The surface this nanobody covered on the circadian clock protein KaiB was built around a largely hydrophobic loop, flanked by a short helix and by a strand that led toward an arginine-bearing helix.

The target had this sequence: MAEAATPLEEDLSFVPEYDLQLYIAGSSPTSMRALDNLRAICAQYLSGRHQLAVVDLHQHPERASEDEVLGVPMLLKKRPGLVRRLVGDLSNRDRVLKALGLL

The starting nanobody had this one: EVQLVESGGGLVQAGGSLRLFCAASGFTLDNYDVAWLRQAPGKRREWVALIIDEGLALYADSVKDRFTISRDNAKNTVSLQMNSLKPEDTAIYFCARGYPEDDFLWGQGTQVTVSS

Backbone model:
């Protein structure tokens, strides 16, 4: 688990094109499927172009109000372009790609 | 077709209570998360509460301990019990459900007016 801190020494100039957040409620099966699906999409289409933060509403309930969470799991695309919210387990890949502007 | 309809709004004196209802038609609410939001004249829409399918209820700080969101699957509704109402709770209250993809399903809203 030695951190490869060397790549991080240049992170001050890294501004990812995609700013993505996934809101979950604990480790429910639906939340875990959403995370797996989103990670797969990010790896295939957005490698090196994104940051992904996972926000657990059990631990950070204030984020629901701040980010207007309307269901969980919820993908929030803050950048680029218009803010998009997509609720569900993200299993419909084409829907997710469309929301991300990749279709 | 598929819609959400809010009801139960009205005029109430400060300190009073109201119960709002969000009724679904054309689909079953019991597997959907449902949120309540409100908008006062001249203000931005404010998130109020969310009930998650598995029973977790979340509240904005401004309404915590005064409002209770609950689900009634037999009536295909979600309700918002509002106690200890204050004039600042005056707003049009909307319920919303996620899906379809880019647009959440919203109701038309119900007016709550709290007089001092």
């Amino acid at each position: 688990m030695a951190e490869a801190a060397t790549p991080l020494e240049e992170d001050l100039s890294f501004v990812p094109e995609y700013d993505l957040q996934l809101y979950i409620a604990g480790s429910s099966p639906t939340s875990m499927r959403a995370l797996d699906n989103l990670r797969a999409i990010c790896a295939q289409y957005l490698s090196g172009r994104h940051q992904l933060a996972v926000v657990d509403l059990h631990q950070h309930p204030e984020r629901a109000s701040e980010d207007e969470v309307l269901g969980v799991p919820m993908l929030l695309k803050k950048r680029p372009g218009l803010v998009r919210r997509l609720v569900g387990d993200l299993s419909n890949r084409d829907r997710v790609l469309k929301a991300l502007g990749l279709l | 077709e598929v819609q959400l309809v809010e009801s139960g709004g009205g005029l109430v004196q400060a300190g009073g209570s109201l119960r709002l209802f969000c009724a679904a038609s054309g689909f079953t609410l019991d597997n959907y998360d449902v949120a309540w939001l409100r908008q006062a004249p001249g203000k931005r829409r404010e998130w109020v509460a969310l009930i998650i399918d598995e029973g977790l209820a979340l509240y904005a700080d401004s309404v915590k301990d005064r409002f209770t969101i609950s689900r009634d699957n037999a009536k295909n509704t979600v309700s918002l019990q509002m106690n200890s109402l204050k004039p600042e709770d005056t707003a049009i209250y909307f319920c919303a459900r996620g899906y379809p993809e880019d647009d959440f399903l919203w109701g038309q809203g119900t007016q709550v007016t709290v007089s001092s």

Every structure and binding effect described here was computed, and none was measured. Residues are numbered sequentially along each chain, without an antibody numbering scheme.

At the outset, the binder's A35, L37, L50 and F104 surrounded L70 in the target's loop, while its W47 and D33 hydrogen-bonded to that loop's backbone at V69 and V72. Each mutant was made from the best design so far, which we'll call the parent.

Consider first L58F with P100S. In CDR2, L58 rested against the target's L57, while P100 in CDR3 had no lasting partner. Predicted affinity rose, and this mutant became the parent. The phenylalanine reached across KaiB's L57, P61 and A64, and the serine hydrogen-bonded to its R95. Broader hydrophobic cover, the new bond or both may have helped.

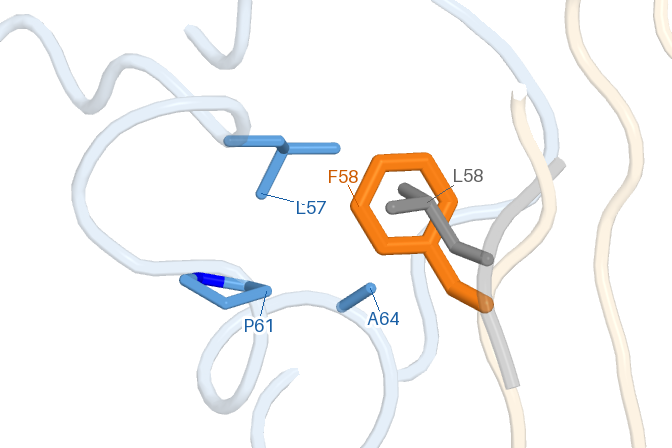
L58F beside target L57, P61 and A64, with the old side chain gray, the new one orange and target residues blue. Only one of the repeated predictions is pictured each time, with dashes for its possible hydrogen bonds; the discussion ignores those that don't recur across predictions.

Y59N replaced a CDR2 tyrosine that only grazed the target's S65. Taken on its own, it appeared to disfavor modelled binding and was dropped. The asparagine found no stable contact. So small a change at the interface explains little, though the ring may have supported the nanobody's own structure.

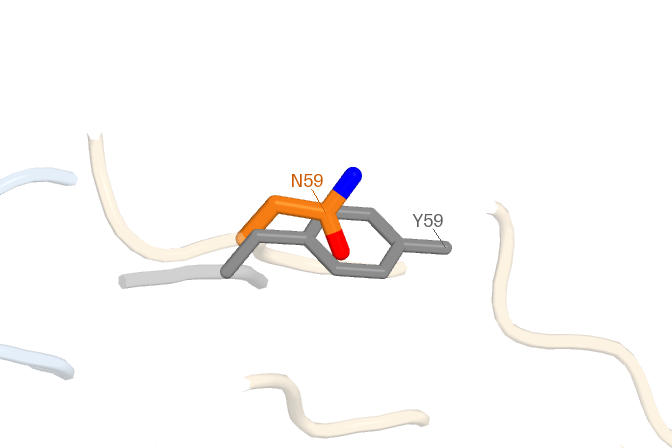
Y59N, with no target residue near enough to draw.

L29S and G98R changed a CDR1 leucine with no regular target contact and a CDR3 glycine that brushed KaiB's L70 and V87. Predicted affinity turned out higher, and both were kept. S29 remained unengaged, but R98 lay against the target's V87 and hydrogen-bonded to its backbone, while the binder's N31 gained a bond to the backbone of target V72. Better reach toward the strand is a plausible reason, although neither mutation was tried alone.

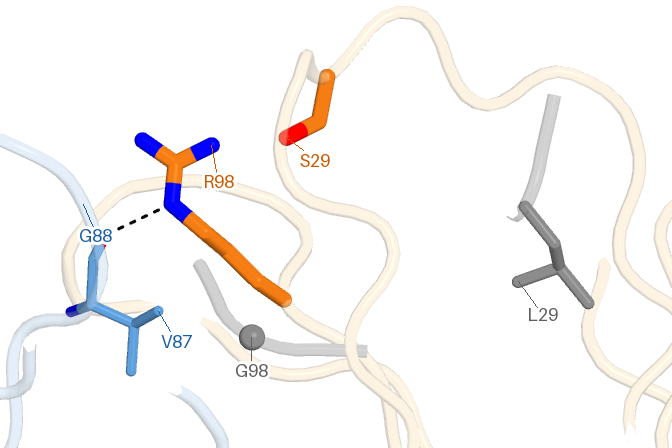
G98R and L29S, with target V87 and G88.

S100E and E101Y altered the serine bonded to KaiB's R95 and a glutamate paired, backbone to backbone, with its V87. Computed affinity was about unchanged, so the parent stayed. E100 formed a salt bridge with target R95, and Y101 kept the backbone bond while leaning on target N92 and R95. These polar residues may interact nearly as well with water, leaving little to gain.

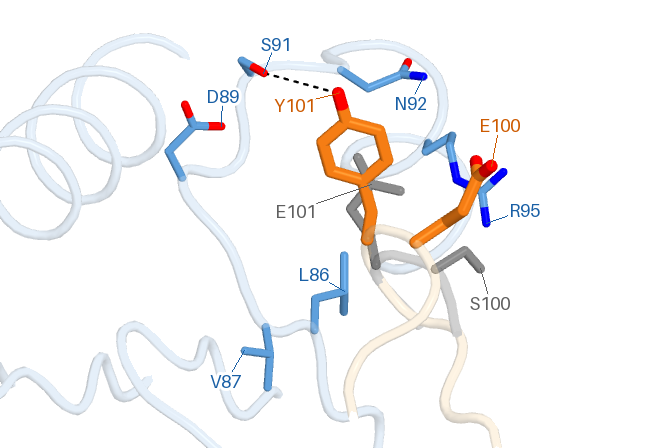
E101Y and S100E near target V87, N92 and R95.

R98Y and S100R replaced the residues bonded to the target's V87 and R95, respectively. Introducing them kept predicted affinity about level, and neither was adopted. Y98 lay against KaiB's L86 and V87, R100 had no settled partner, and several of CDR3's polar links disappeared. Added packing, here and elsewhere, may have compensated.

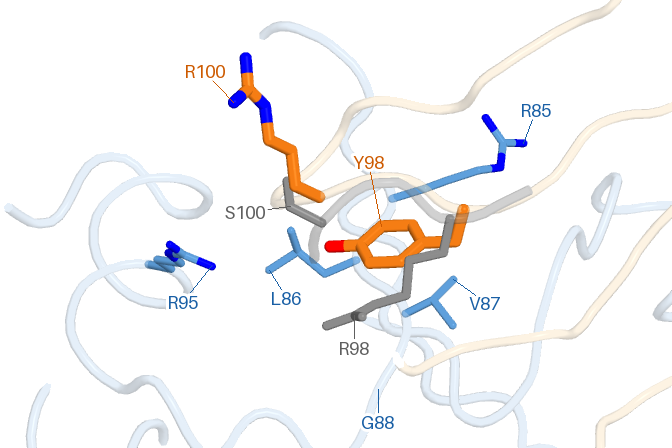
R98Y and S100R near target L86, V87 and R95.

S100P and E101D revisited the pair bonded to KaiB's R95 and V87. They appeared inconsequential for modelled binding, and the parent stood. Proline lost the serine's bond, but D101 made a backbone hydrogen bond with target R95, replacing the link to V87. This part of CDR3 seemed to accept several arrangements.

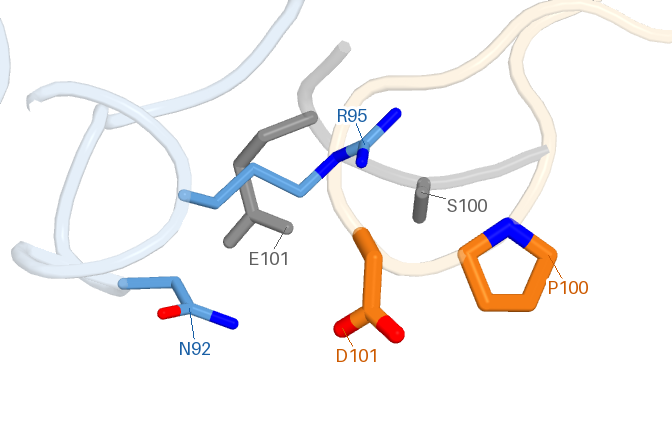
E101D and S100P near target N92 and R95, with the old binder laid onto the new pose.

Now consider D33Y with S100G. In CDR1, D33 sat against the target's G71 and bonded to its V72 backbone, while S100 bonded to its R95. Relative to the parent, predicted affinity fell sharply. Y33 kept its bond and added contact with target V72 and V87, but G100 was disengaged, and the binder's N31 and E101 lost their bonds to KaiB's backbone. Since losing the serine had been tolerated, crowding by the ring is a likely cause, though glycine might also have loosened CDR3.

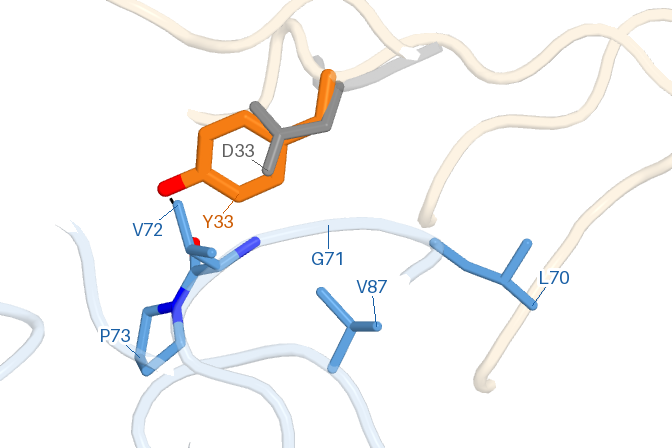
D33Y near target G71, V72 and V87.

F58R and R98G removed the ring covering KaiB's L57, P61 and A64 and the arginine holding its V87. Taken together, they appeared to strongly disfavor binding in the model. The nanobody shifted, R58 lost target L57, and G98 scarcely reached the strand. Weakening both flanks at once probably cost the binder its footing.

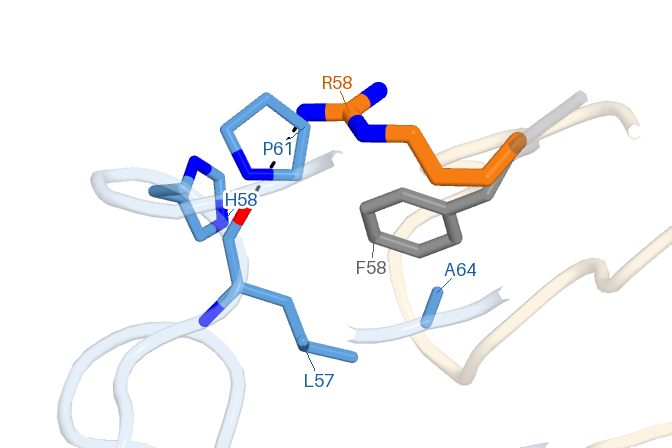
F58R near target L57, H58, P61 and A64.

D33E and A35M lengthened the aspartate at the target's G71 and V72 and an alanine that now just skimmed its L70. Predicted affinity turned out far lower. M35 pressed on that leucine, but E33 lost the bond to target V72, and the binder's N31, S100 and E101 lost hydrogen bonds too. The longer side chains may have held the loop too far away.

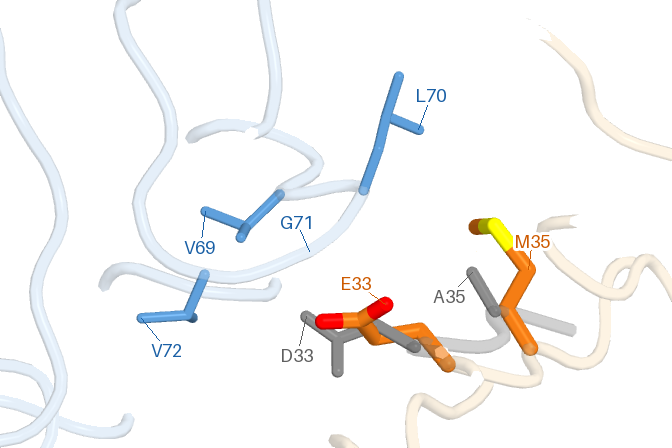
D33E and A35M beside target V69, L70, G71 and V72.

A35M was then made alone, at that same glancing contact with KaiB's L70. Computed affinity was reduced. Methionine reached the leucine, but the binder's L50 lost it, and N31 and S100 again lost their bonds, suggesting too little room for a larger residue. The steeper fall of the double mutant implied that D33E had added a cost of its own.

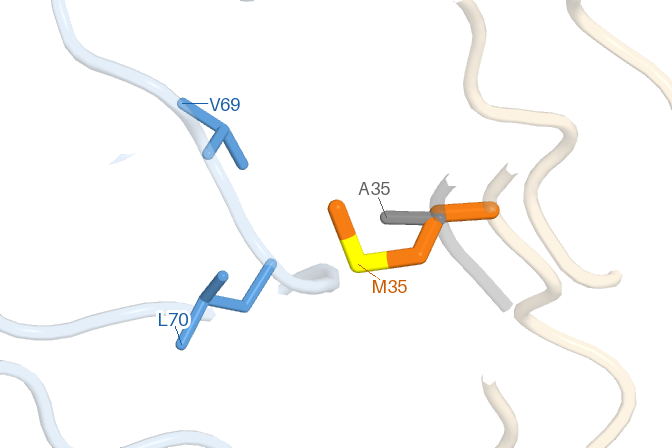
A35M beside target V69 and L70.

L56I and F104Y changed a CDR2 leucine in faint contact with the target's H58 and a CDR3 ring resting on its L70 and V87. Introducing them lowered predicted affinity. Yet I56 met the histidine more fully, Y104 kept both partners, and the binder's R45 gained a salt bridge to target E68, although N31 lost its bond. The contacts give no clear explanation, but a hydroxyl among hydrophobic residues could have been costly.

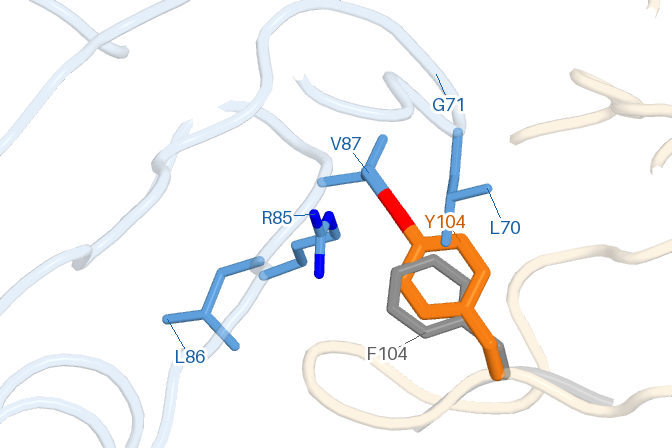
F104Y near target L70, R85 and V87.

N31W and D33Y replaced both CDR1 residues that bonded to the backbone of KaiB's V72. The pair appeared highly detrimental to predicted binding. No reliable pose emerged, so we cannot assign new contacts. Two large rings may have been more than the space beside the loop allowed.

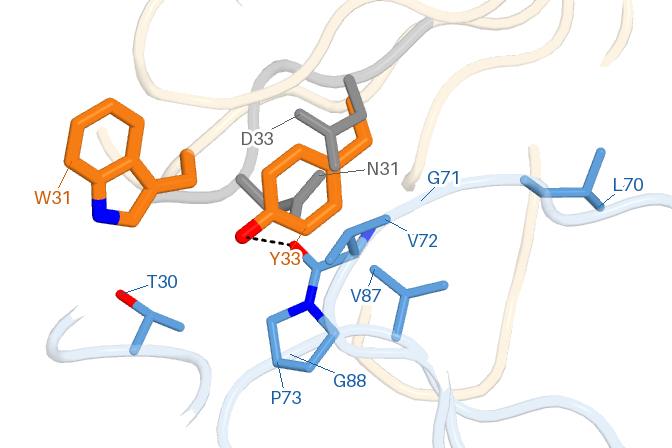
D33Y and N31W, with target G71, V72, P73 and V87.

Consider N31F alone, replacing the asparagine bonded to the target's V72 backbone. Expected affinity was neither clearly raised nor lowered, and the parent was retained. The phenylalanine settled against KaiB's V72 and V87, apparently trading a hydrogen bond for hydrophobic contact of similar worth. A ring as such was therefore acceptable here.

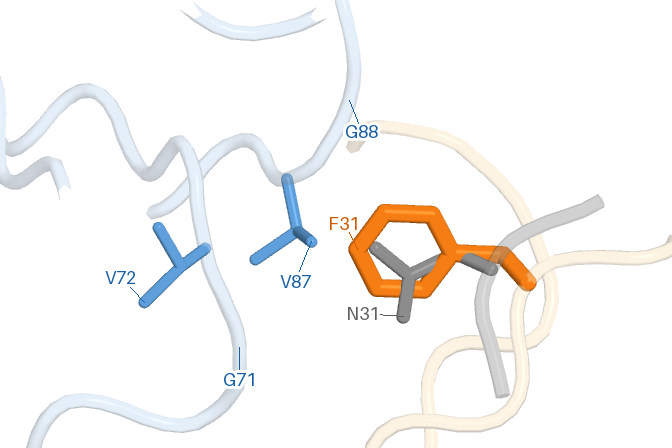
N31F near target V72 and V87.

D33Q put a neutral amide in place of the aspartate that met the target's G71 and V72. Taken on its own, it appeared to favor modelled binding, and this mutant became the parent. Glutamine preserved both contacts. In the binder's framework, L37 and R45 engaged target E68, while N31 lost its bond and L50 lost some contact with the loop. Since the similarly sized glutamate had seemed harmful, the benefit plausibly came from removing a charge that was expensive to bury against the loop.

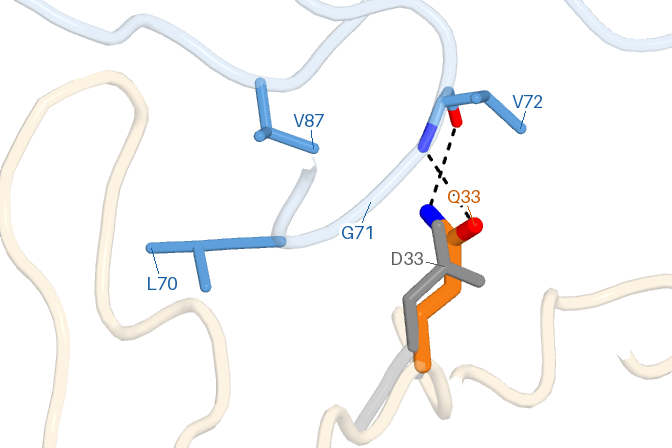
D33Q near target L70, G71, V72 and V87.

N31Y and F58Q changed an asparagine now only brushing KaiB's V87 and the ring lying on its L57. Predicted affinity turned out much lower, and the complex could not be modelled with confidence. Because position 31 had accepted phenylalanine, suspicion falls on losing the binder's hydrophobic F58, but the tyrosine cannot be excluded.

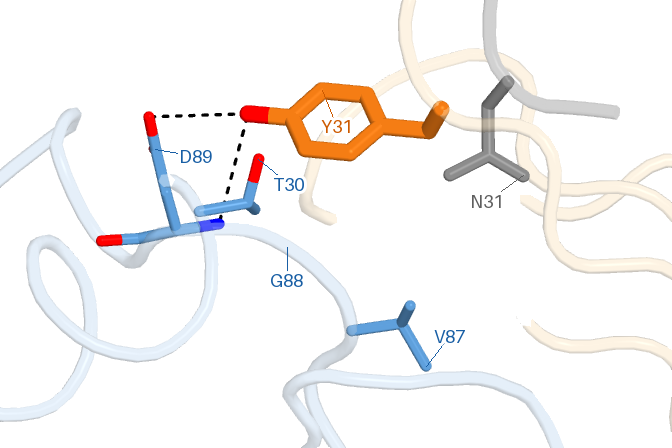
N31Y, with target T30, V87, G88 and D89.

S100R and D102Q replaced two partners of the target's R95, the hydrogen-bonding serine and a salt-bridging aspartate that also touched target L86. Computed affinity was reduced. R100 found no stable partner, Q102 lay against KaiB's L86 and L90 without the salt bridge, and the binder's R98 and E101 lost their bonds to target V87. A more positive CDR3 may have suited this arginine-bearing surface poorly. When S100R was tolerated earlier, the binder had also given up the charge of R98.

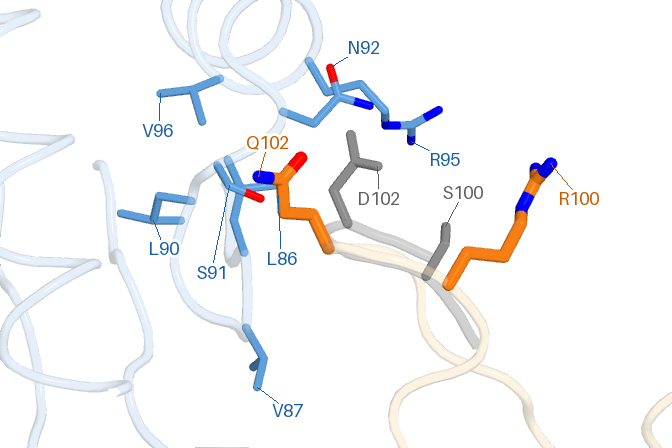
D102Q and S100R near target L86, L90 and R95.

L56P and D103P replaced a leucine resting on the target's H58 and an aspartate at the fringe of its R95. They appeared severely detrimental to predicted binding. P56 still touched the histidine and P103 had no lasting contact, while the binder's L37 and R45 released target E68 and D102 slipped off target L86. Proline restricts the backbone and lacks an amide hydrogen, so either mutation could have distorted its loop.

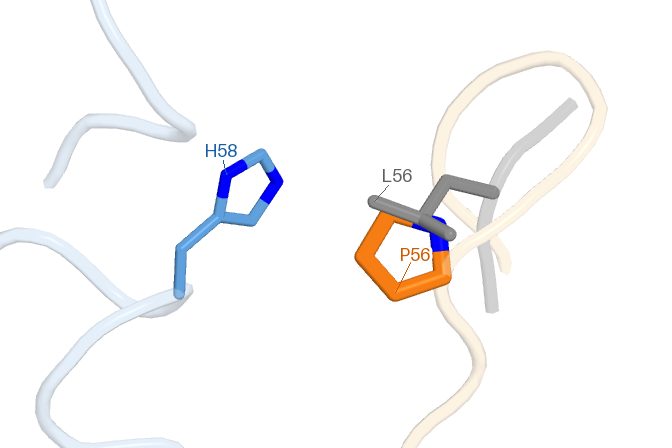
L56P beside target H58.

The best design overall was thus the D33Q mutant, which also carried L29S, L58F, G98R and P100S. It had a confidently modelled interface and was predicted to bind far better than the starting nanobody.

Its sequence was: EVQLVESGGGLVQAGGSLRLFCAASGFTSDNYQVAWLRQAPGKRREWVALIIDEGLAFYADSVKDRFTISRDNAKNTVSLQMNSLKPEDTAIYFCARRYSEDDFLWGQGTQVTVSS

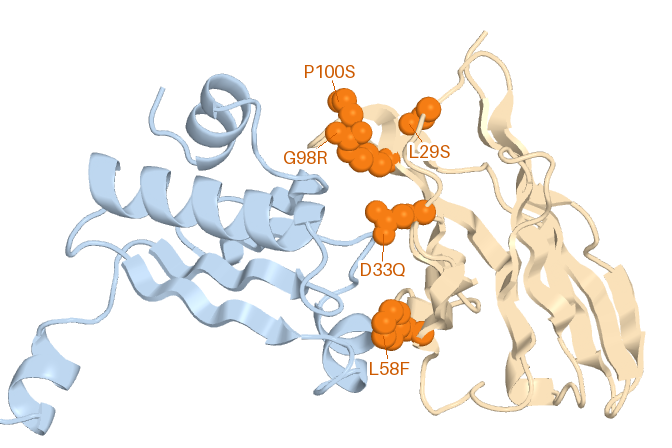
The final complex, with KaiB pale blue, the nanobody pale orange and side chains that differ from the start as orange spheres.

So what did this target want? The predictions favored a hydrophobic cradle for KaiB's L70, formed by the binder's F104, W106 and a small A35, with W47 and a neutral Q33 hydrogen-bonding to the loop's backbone. On one flank, they favored designs with aromatic F58 over target L57. On the other, they favored a large side chain at binder position 98, arginine or tyrosine, against target V87, and an acidic D102 near target R95. Binder positions 31, 100 and 101 were more forgiving. The predictions argued against methionine at 35 and asparagine at 59 and, on the evidence of paired mutations, against tyrosine or glutamate at 33, polar residues at 58, extra positive charge around 100 and 102, and the combinations L56I with F104Y and L56P with D103P.